# Substitutions in an antibody Fv against an Actinomycetes flagellar biosynthesis protein

The target is a flagellar biosynthesis protein from Actinomycetes, or one domain of it: MTLHALRADALSSTTDGFALRLSLPWIRSLPVASLSGPVVRIDGAPSGPLLVQIGDRSIPSEALVHEREWWFVQDRVVLRGRRPVAPGAHEVTVVFELVVPYLQSGPDGPLRLPFTASRTLVTDAPTAVATVSRDVA

The starting binder, with heavy chain (HC) and light chain (LC) each numbered sequentially: VH: QITLKESGPTLVKPTQTLTLTCTFSGFSVDDIFVEVSWIRQPPGKALEWLASIFALDQKLNNPSLKSRLTVTKDTSKNQVVLTMTNMDPVDTATYYCARTSHAPTGDGLSFVWGQGTLVTVSS VL: DIQMTQSPSSLSTSVGDRVTITCRASQGVHYDLAWYQQKPGKAPKLLIYAANRLQSGVASRFSGSGSGTDFTFTISSLQPEDVATYFCQQYLNLPLTFGQGTKLEIK

Predicted structure:
């Protein structure tokens, strides 16, 4: 279980819902396609279907397997959902798997690592300084 | 506190098989995020990664040496073992084992190296 | 295999000087690059990871920059204890590969 999948500034409000910035819980950069099956709950309620923002594109999270962009060690994947979030504090839970393509886990293919991260996040919290962290584009 | 120590012969004759043992403490090689690696450094030359082993017995080998290398683990003894066949004088090097955590923390990467052991390959 | 090429191979300079060492990867490695310090007879010591992140407990005079194929390691003001060999390592792709090293000496 990594403690750094959700930084304090991970949750933001958008015009049509929310954005949640997910940090890579692995030491080496992975393809964005390594993110599998993300599910977000906010204050116990499911957020519904997720889009992933890659540069100017928004794609269904199920389509990530077709993407060639990279999730760099310092960077964050932007998950988008349509459920509005109010100002203030929210309990956010994200569940996903990481596919590690260079490690095989027996006959069932590459290693798949389950992750669950829960954190109380303040909507639009200010970004901490001294980092080159970017959104995956 | 994480520590690693390499042990084995310091002198090997050409064509013989080298067996090195990495004995460690402060972590488990069955931790899914842990990688134990063997890395060597010929005198005055660059470091060369040899092999790694992970929790579910996933093994990675340097392709240039793939037929010569075997890495195994013994979790109950806190050991990882490297076997390298058909030694040659060009294989003379300091051999290190190292532990890397793939789960980044707020303090960055966790790279811990053993002290190294010099292995000389000579007639 | 991704080849890592450092420049210069050796460098002799004065205490207090700014030192710059470069590393070039034969293929892009994004930010997955580390810098090490190695003193004679010792194991390598990690200084910089993720191209530009200072390892905990490492002096702030050390820094790294770059991404992709071109990387730079800097010592802002050389100290006597910084005499060592410095090298880069890419850890994006297997096999893991290291630069040949830059030997740093004081005049």
């Amino acid at each position: 279980m990594t403690l750094h999948a959700l930084r304090a500034d991970a949750l933001s409000s958008t015009t049509d819902g929310f954005a949640l910035r997910l940090s890579l819980p692995w030491i080496r950069s992975l393809p964005v396609a390594s993110l599998s099956g993300p599910v977000v709950r906010i204050d116990g309620a499911p957020s519904g279907p997720l889009l992933v923002q890659i540069g100017d594109r928004s794609i269904p999270s199920e389509a990530l397997v077709h993407e060639r962009e990279w999730w760099f060690v310092q960077d964050r994947v932007v998950l988008r959902g349509r459920r509005p979030v109010a100002p203030g504090a929210h309990e956010v839970t994200v569940v996903f798997e990481l596919v590690v393509p260079y490690l095989q886990s027996g006959p069932d293919g590459p290693l798949r690592l389950p992750f669950t991260a829960s954190r109380t996040l303040v909507t639009d919290a200010p970004t901490a300084v001294a980092t080159v962290s970017r959104d995956v584009a | 506190q994480i520590t690693l120590k390499e042990s084995g012969p310091t002198l090997v004759k050409p064509t013989q098989t080298l067996t090195l043992t990495c004995t460690f403490s402060g972590f488990s090689v069955d931790d899914i995020f842990v990688e134990v690696s063997w890395i060597r450094q010929p005198p005055g030359k660059a470091l060369e990664w040899l092999a790694s082993i992970f929790a579910l017995d996933q093994k990675l080998n340097n392709p240039s040496l793939k037929s010569r290398l075997t890495v195994t683990k013994d979790t109950s003894k806190n050991q990882v073992v490297l076997t390298m066949t058909n030694m040659d004088p060009v294989d003379t090097a300091t051999y290190y084992c190292a532990r890397t955590s793939h789960a980044p923390t707020g303090d960055g990467l966790s790279f811990v190296w053993g002290q190294g052991t010099l292995v000389t390959v000579s007639s | 295999d991704i080849q890592m090429t450092q420049s210069p191979s050796s460098l002799s300079t004065s205490v207090g000087d700014r030192v710059t060492i470069t590393c070039r990867a034969s293929q892009g490695v994004h930010y997955d690059l580390a810098w090490y310090q190695q003193k004679p007879g010792k194991a390598p010591k990690l200084l910089i990871y993720a191209a530009n992140r200072l390892q905990s407990g490492v002096a702030s005079r050390f820094s790294g920059s770059g991404s992709g194929t071109d990387f730079t390691f800097t010592i802002s003001s050389l100290q006597p204890e910084d005499v060592a060999t410095y090298f880069c390592q890419q850890y994006l792709n297997l096999p893991l590969t290291f630069g040949q090293g830059t030997k740093l000496e004081i005049k």

Every structure and binding outcome here is computed rather than measured.

## HC H102N

HC H102 rests against target W26 and I27, sharing a backbone hydrogen bond with I27. Does the binder attach better after H102N?

Result: No, it is predicted to attach about as before, and the start remains the running best. The pose shifts and the asparagine bonds to the target W26 backbone. Gains and losses elsewhere may cancel.

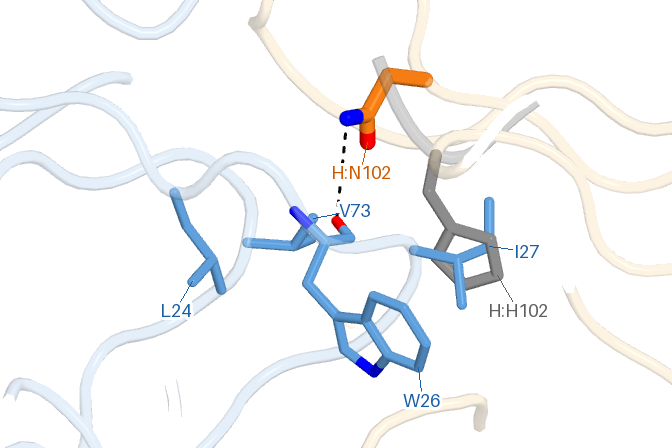
HC H102N near target W26 and I27, with the old binder laid onto the new pose (old side chain gray, new orange, target blue). Throughout, dashed lines are the polar contacts of just the one model drawn; a bond that most other predictions lack is treated as absent in the text.

## LC L92F

LC L92 packs against target S29 and W70. What does L92F mean for binding?

Result: Greatly reduced predicted binding. No reliable pose emerges, so crowding by the larger ring is only a possible explanation.

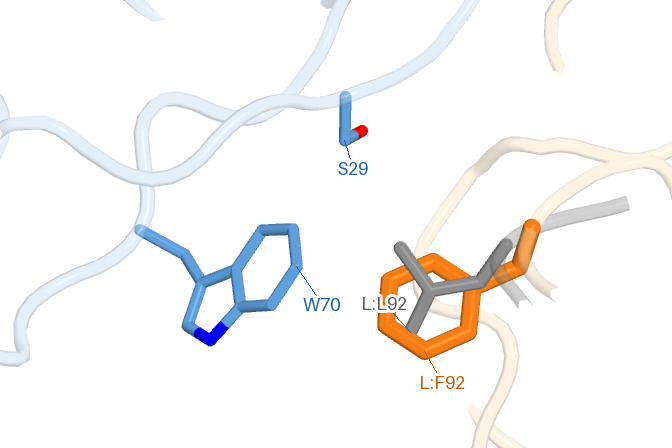
LC L92F with target S29 and W70.

## LC A50L/R53T

The LC A50 backbone hydrogen-bonds to target Q74, which LC R53 only grazes. Is A50L/R53T likely to reinforce the interaction?

Result: No, it is predicted to undermine it. Both new residues touch target M1 and the leucine reaches V73, but LC positions 50 and 52 lose their bonds to Q74. The added packing may not repay that loss.

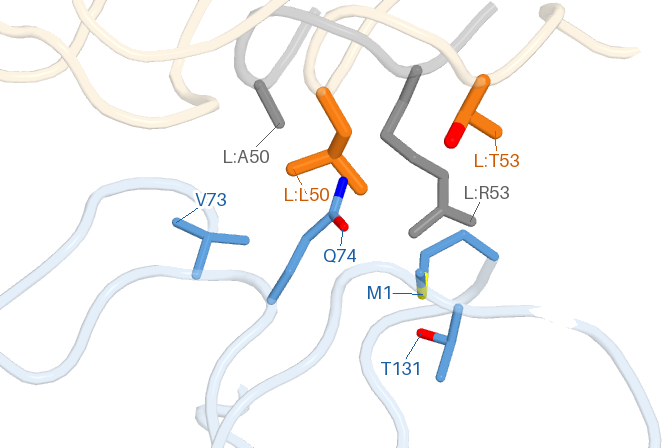
LC A50L/R53T with target M1, V73 and Q74.

## LC D32G/L92I

LC D32 lies against target R28 and S29, hydrogen-bonding to the serine's backbone and side chain. LC L92 touches target S29 and W70. Does D32G/L92I help the binder attach?

Result: No, it is predicted to attach far less well, with no dependable pose. Losing the carboxylate is a plausible cause, though this mutant does not separate the substitutions.

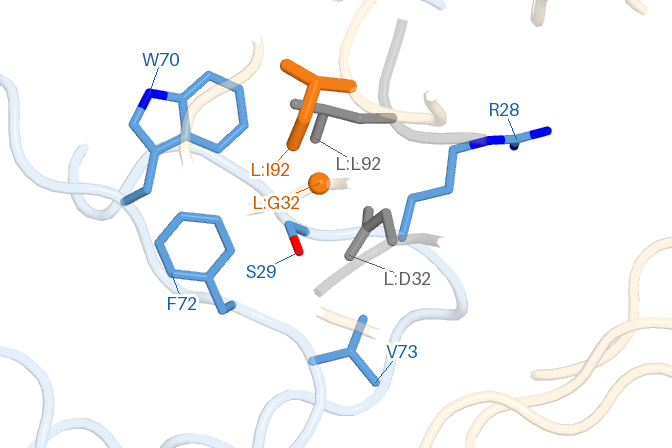
LC D32G/L92I with target R28, S29 and W70.

## HC L56I

HC L56 only brushes target S105 and L111. What is the binding consequence of L56I?

Result: Essentially unaltered predicted binding. In a shifted pose, the isoleucine meets target W26 and L113, while HC F33 leaves F115 and HC L60 leaves L103. Hydrophobic contact seems merely redistributed.

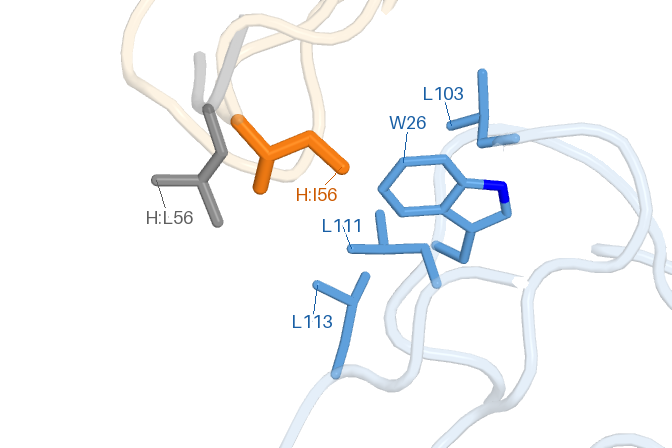
HC L56I near target W26 and L113, with the old binder laid onto the new pose.

## LC R53K

LC R53 makes only glancing contact with target Q74. Is the interaction likely to be reinforced by R53K?

Result: No, the prediction leaves it about as is. Lysine packs against target Q74 but sits near the positive R7, where repulsion may offset any gain.

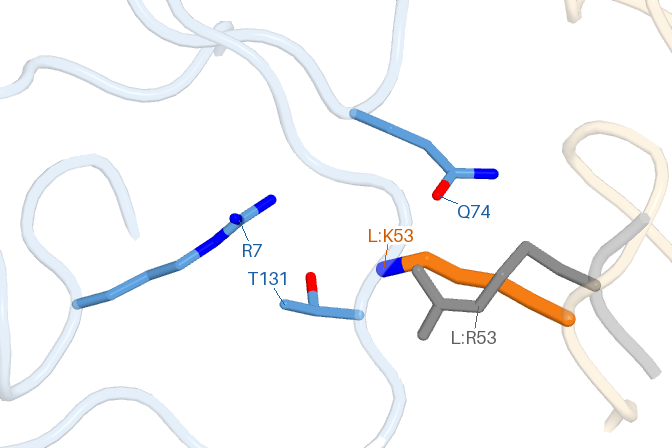
LC R53K with target R7 and Q74.

## LC D32S

LC D32 hydrogen-bonds to target S29, and serine can form hydrogen bonds too. Does the binder attach better after D32S?

Result: No, predicted attachment is far weaker, and the pose is uncertain. A short, neutral hydroxyl probably cannot replace a carboxylate that holds target S29 beside the positive R28.

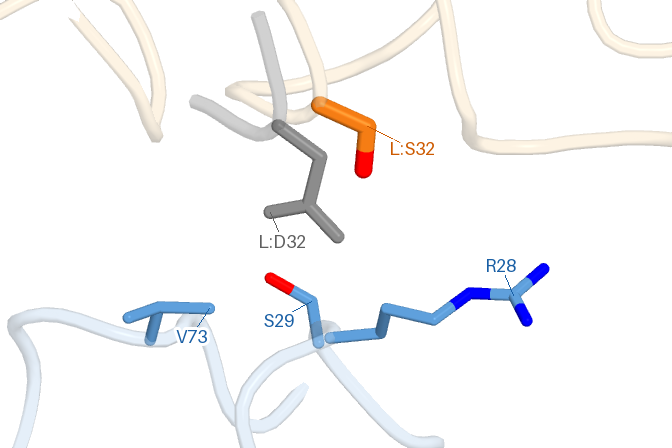
LC D32S near target R28 and S29, with the mutant laid onto the earlier design's pose.

## HC P104I / LC L94F

HC P104 sits against target P25 and W26, while LC L94 scarcely reaches target R28 and Y102. What does P104I/L94F do to binding?

Result: Enhanced predicted binding, and both substitutions enter the running best. The isoleucine contacts target I27, which HC L109 releases, and the phenylalanine lies against R28 and Y102. The larger side chains may fill space better, but neither can be credited alone.

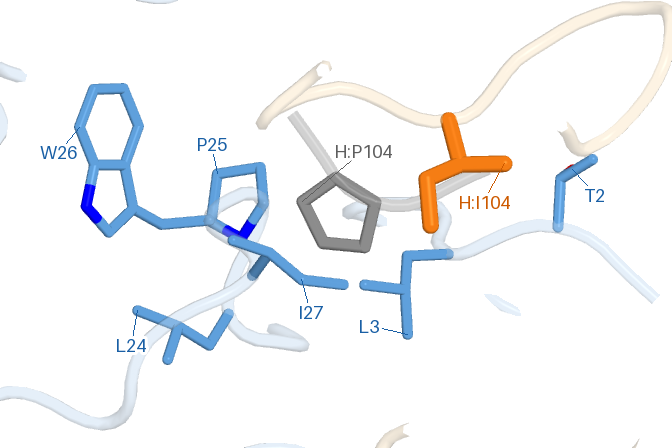
HC P104I with target P25, W26 and I27.

## HC Q58R

HC Q58 leans on target L103. Is Q58R likely to strengthen the interaction?

Result: No, it is expected to stay much the same, and the substitution is not kept. Arginine retains the packing, bonds to the target L103 backbone and reaches L111, while HC I32 loses target L113. New contacts need not bring a net gain.

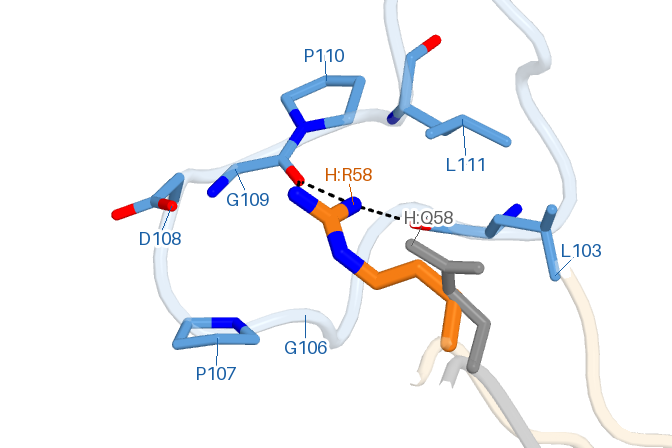
HC Q58R with target L103 and L111.

## HC Q58L/H102D

HC Q58 touches target L103. In the running best, HC H102 contacts target W26 and I27 and hydrogen-bonds to R28. Does the binder attach better after Q58L/H102D?

Result: No, it is predicted to attach far less well. The pose shifts, the leucine only skims target L103 and L111, and the aspartate bonds to S29. A negative charge may suit the hydrophobic W26 and I27 poorly, though either substitution could contribute.

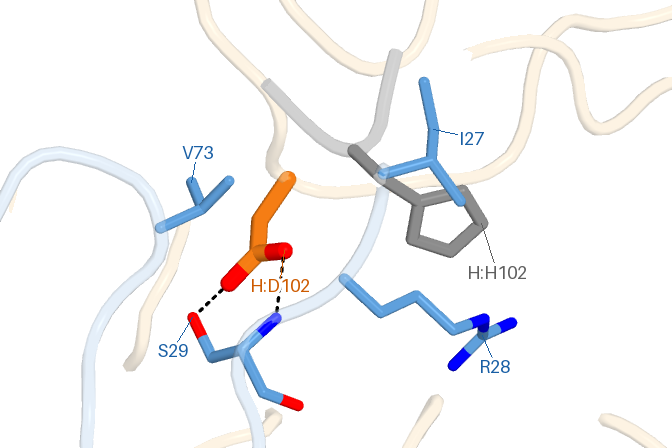
HC H102D near target I27, R28 and S29, with the old binder laid onto the new pose.

## LC D32E

LC D32 packs against target R28 and grips both the backbone and side chain of S29. How does D32E, which preserves the charge, affect binding?

Result: Reduced predicted binding. Glutamate keeps the bond to the target S29 side chain but loses the backbone bond and the packing. Length appears to matter as well as charge.

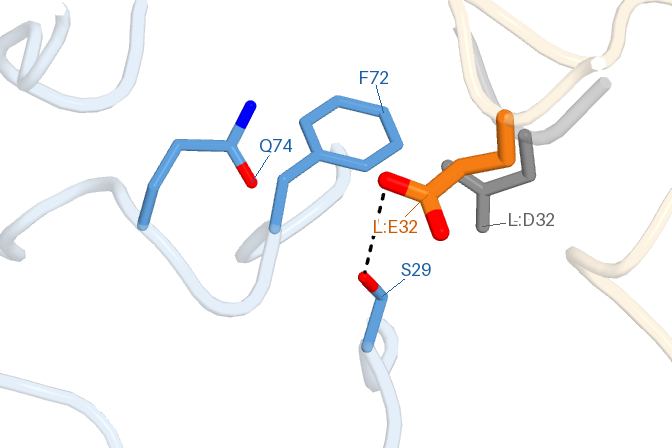
LC D32E near target S29, F72 and Q74, with the old binder laid onto the new pose.

## LC D32S in the P104I/L94F background

LC D32 holds target R28 and S29 just as it does in the starting binder. Is D32S likely to reinforce the interaction in this setting?

Result: No, it is predicted to undermine it severely, again without a trustworthy pose. The carried substitutions apparently cannot compensate for the missing aspartate.

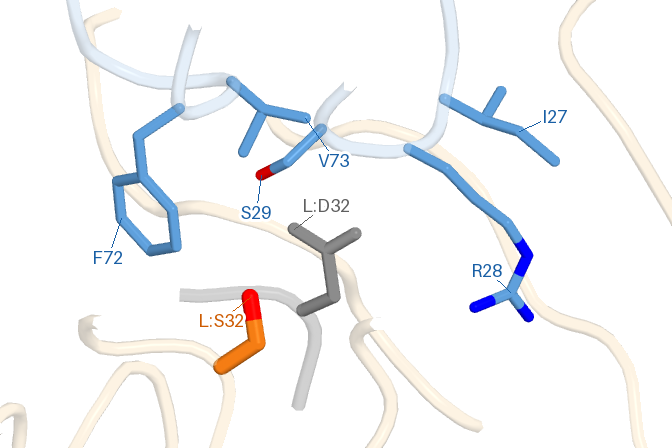
LC D32S with target I27, R28 and S29.

## LC R53K in the P104I/L94F background

LC R53 now rests on target Q74, near the like-charged R7. Does the binder attach better after R53K?

Result: No, predicted attachment is about as before, so arginine stays. Lysine hydrogen-bonds to target Q74, and HC L109 regains target I27. Either basic residue seems acceptable here.

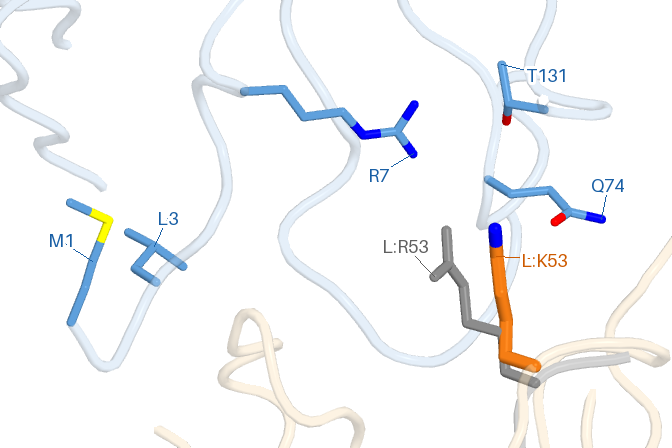
LC R53K with target M1, R7 and Q74.

## LC L92V/F94V

LC L92 contacts target S29 and W70, and LC F94 lies against target R28 and Y102. What follows for binding from L92V/F94V?

Result: Reduced predicted binding. LC V92 hardly reaches target R28, LC V94 makes no lasting contact, and HC E35 loses a salt bridge to R28. The valines are probably too short, and new backbone bonds from HC I104 to target H4 and P25 do not make up the difference.

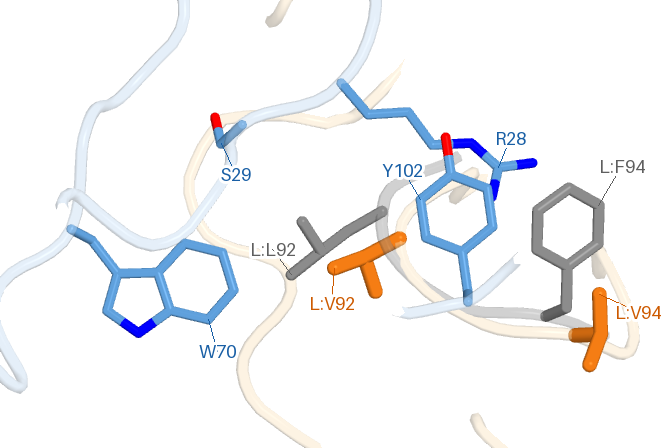
LC L92V/F94V with target R28, S29, W70 and Y102.

## HC E35D

HC E35 forms a salt bridge with target R28. Is the interaction likely to be reinforced by E35D?

Result: No, it is predicted to be undermined. The bridge survives, but the pose shifts: HC I32 changes partners, HC F33 loses target F115, and HC H102 loses target W26. The shorter acid may keep its bridge at the expense of packing elsewhere.

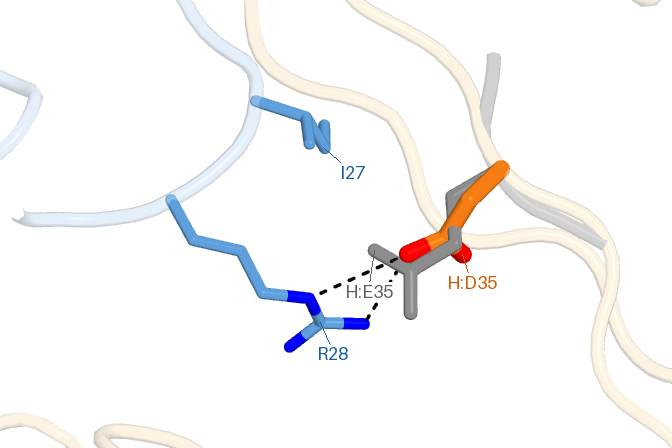
HC E35D near target I27 and R28, with the old binder laid onto the new pose.

## HC H102N in the P104I/L94F background

HC H102 touches target W26 and I27 and hydrogen-bonds to R28. Does this binder attach better after H102N?

Result: Yes, it is predicted to attach far better, and this mutant becomes the running best. Asparagine keeps the packing and restores the backbone bond with target I27. HC I104 gains backbone bonds with target H4 and P25, and HC F33 reaches target L113.

The smaller residue may let CDR-H3 settle along the target backbone. Since H102N makes little difference in the starting binder, its benefit seems to depend on one or both carried substitutions.

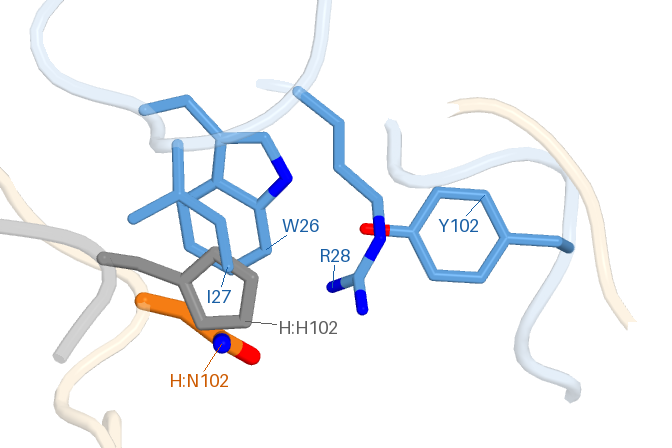
HC H102N with target W26, I27 and R28.

## HC G106E

HC G106 shares a backbone hydrogen bond with target T2. What is the binding consequence of G106E?

Result: Enhanced predicted binding, and the substitution joins the running best. Glutamate keeps that bond and packs against target T2 and H4, while LC Y31 gains target V132 and LC Y91 gains I27. No new salt bridge appears, so the benefit probably comes from packing that glycine cannot supply.

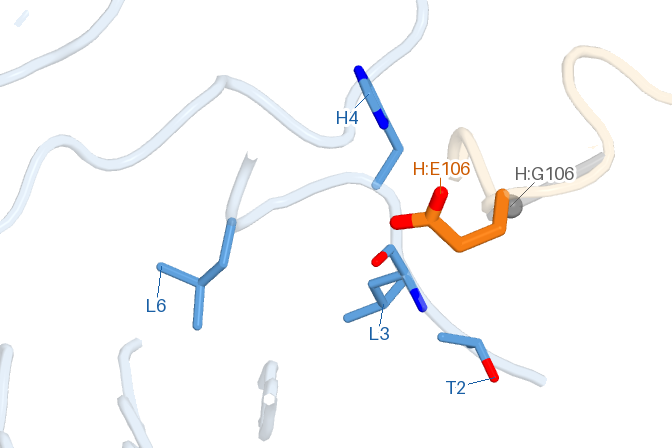
HC G106E with target T2 and H4.

## What this target wants from a binder

The overall best design carries HC H102N/P104I/G106E and LC L94F. It has a confidently modelled interface and is predicted to bind far better than the start.

Its sequence: VH: QITLKESGPTLVKPTQTLTLTCTFSGFSVDDIFVEVSWIRQPPGKALEWLASIFALDQKLNNPSLKSRLTVTKDTSKNQVVLTMTNMDPVDTATYYCARTSNAITEDGLSFVWGQGTLVTVSS VL: DIQMTQSPSSLSTSVGDRVTITCRASQGVHYDLAWYQQKPGKAPKLLIYAANRLQSGVASRFSGSGSGTDFTFTISSLQPEDVATYFCQQYLNFPLTFGQGTKLEIK

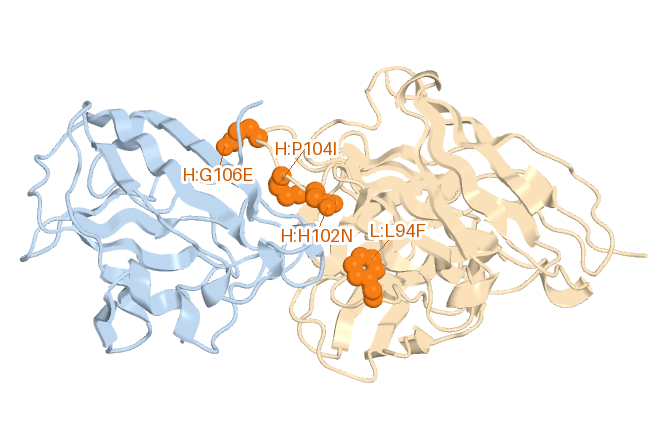
The final complex, with target pale blue, binder pale orange and side chains that differ from the start as orange spheres.

The predictions favor acids of the right length around target R28 and S29: aspartate at LC 32 to hydrogen-bond the serine, and glutamate at HC 35 to bridge to the arginine. They also favor a CDR-H3 that pairs with the target backbone while its side chains pack, with compact asparagine at HC 102, hydrophobic isoleucine at HC 104 and glutamate at HC 106. Aromatic LC F94, introduced together with HC I104, covers target R28 and Y102.

Around this core, the favored design keeps HC F33 against target W26, L113 and F115, HC F54 and L60 against target L103, and hydrogen bonds from LC A50 and N52 to target Q74. The substitutions tried singly at HC 56, HC 58 and LC 53 make little predicted difference.

The predictions disfavor replacing LC D32, shortening HC E35 or putting phenylalanine at LC 92, along with the pairs LC A50L/R53T, LC L92V/F94V and HC Q58L/H102D.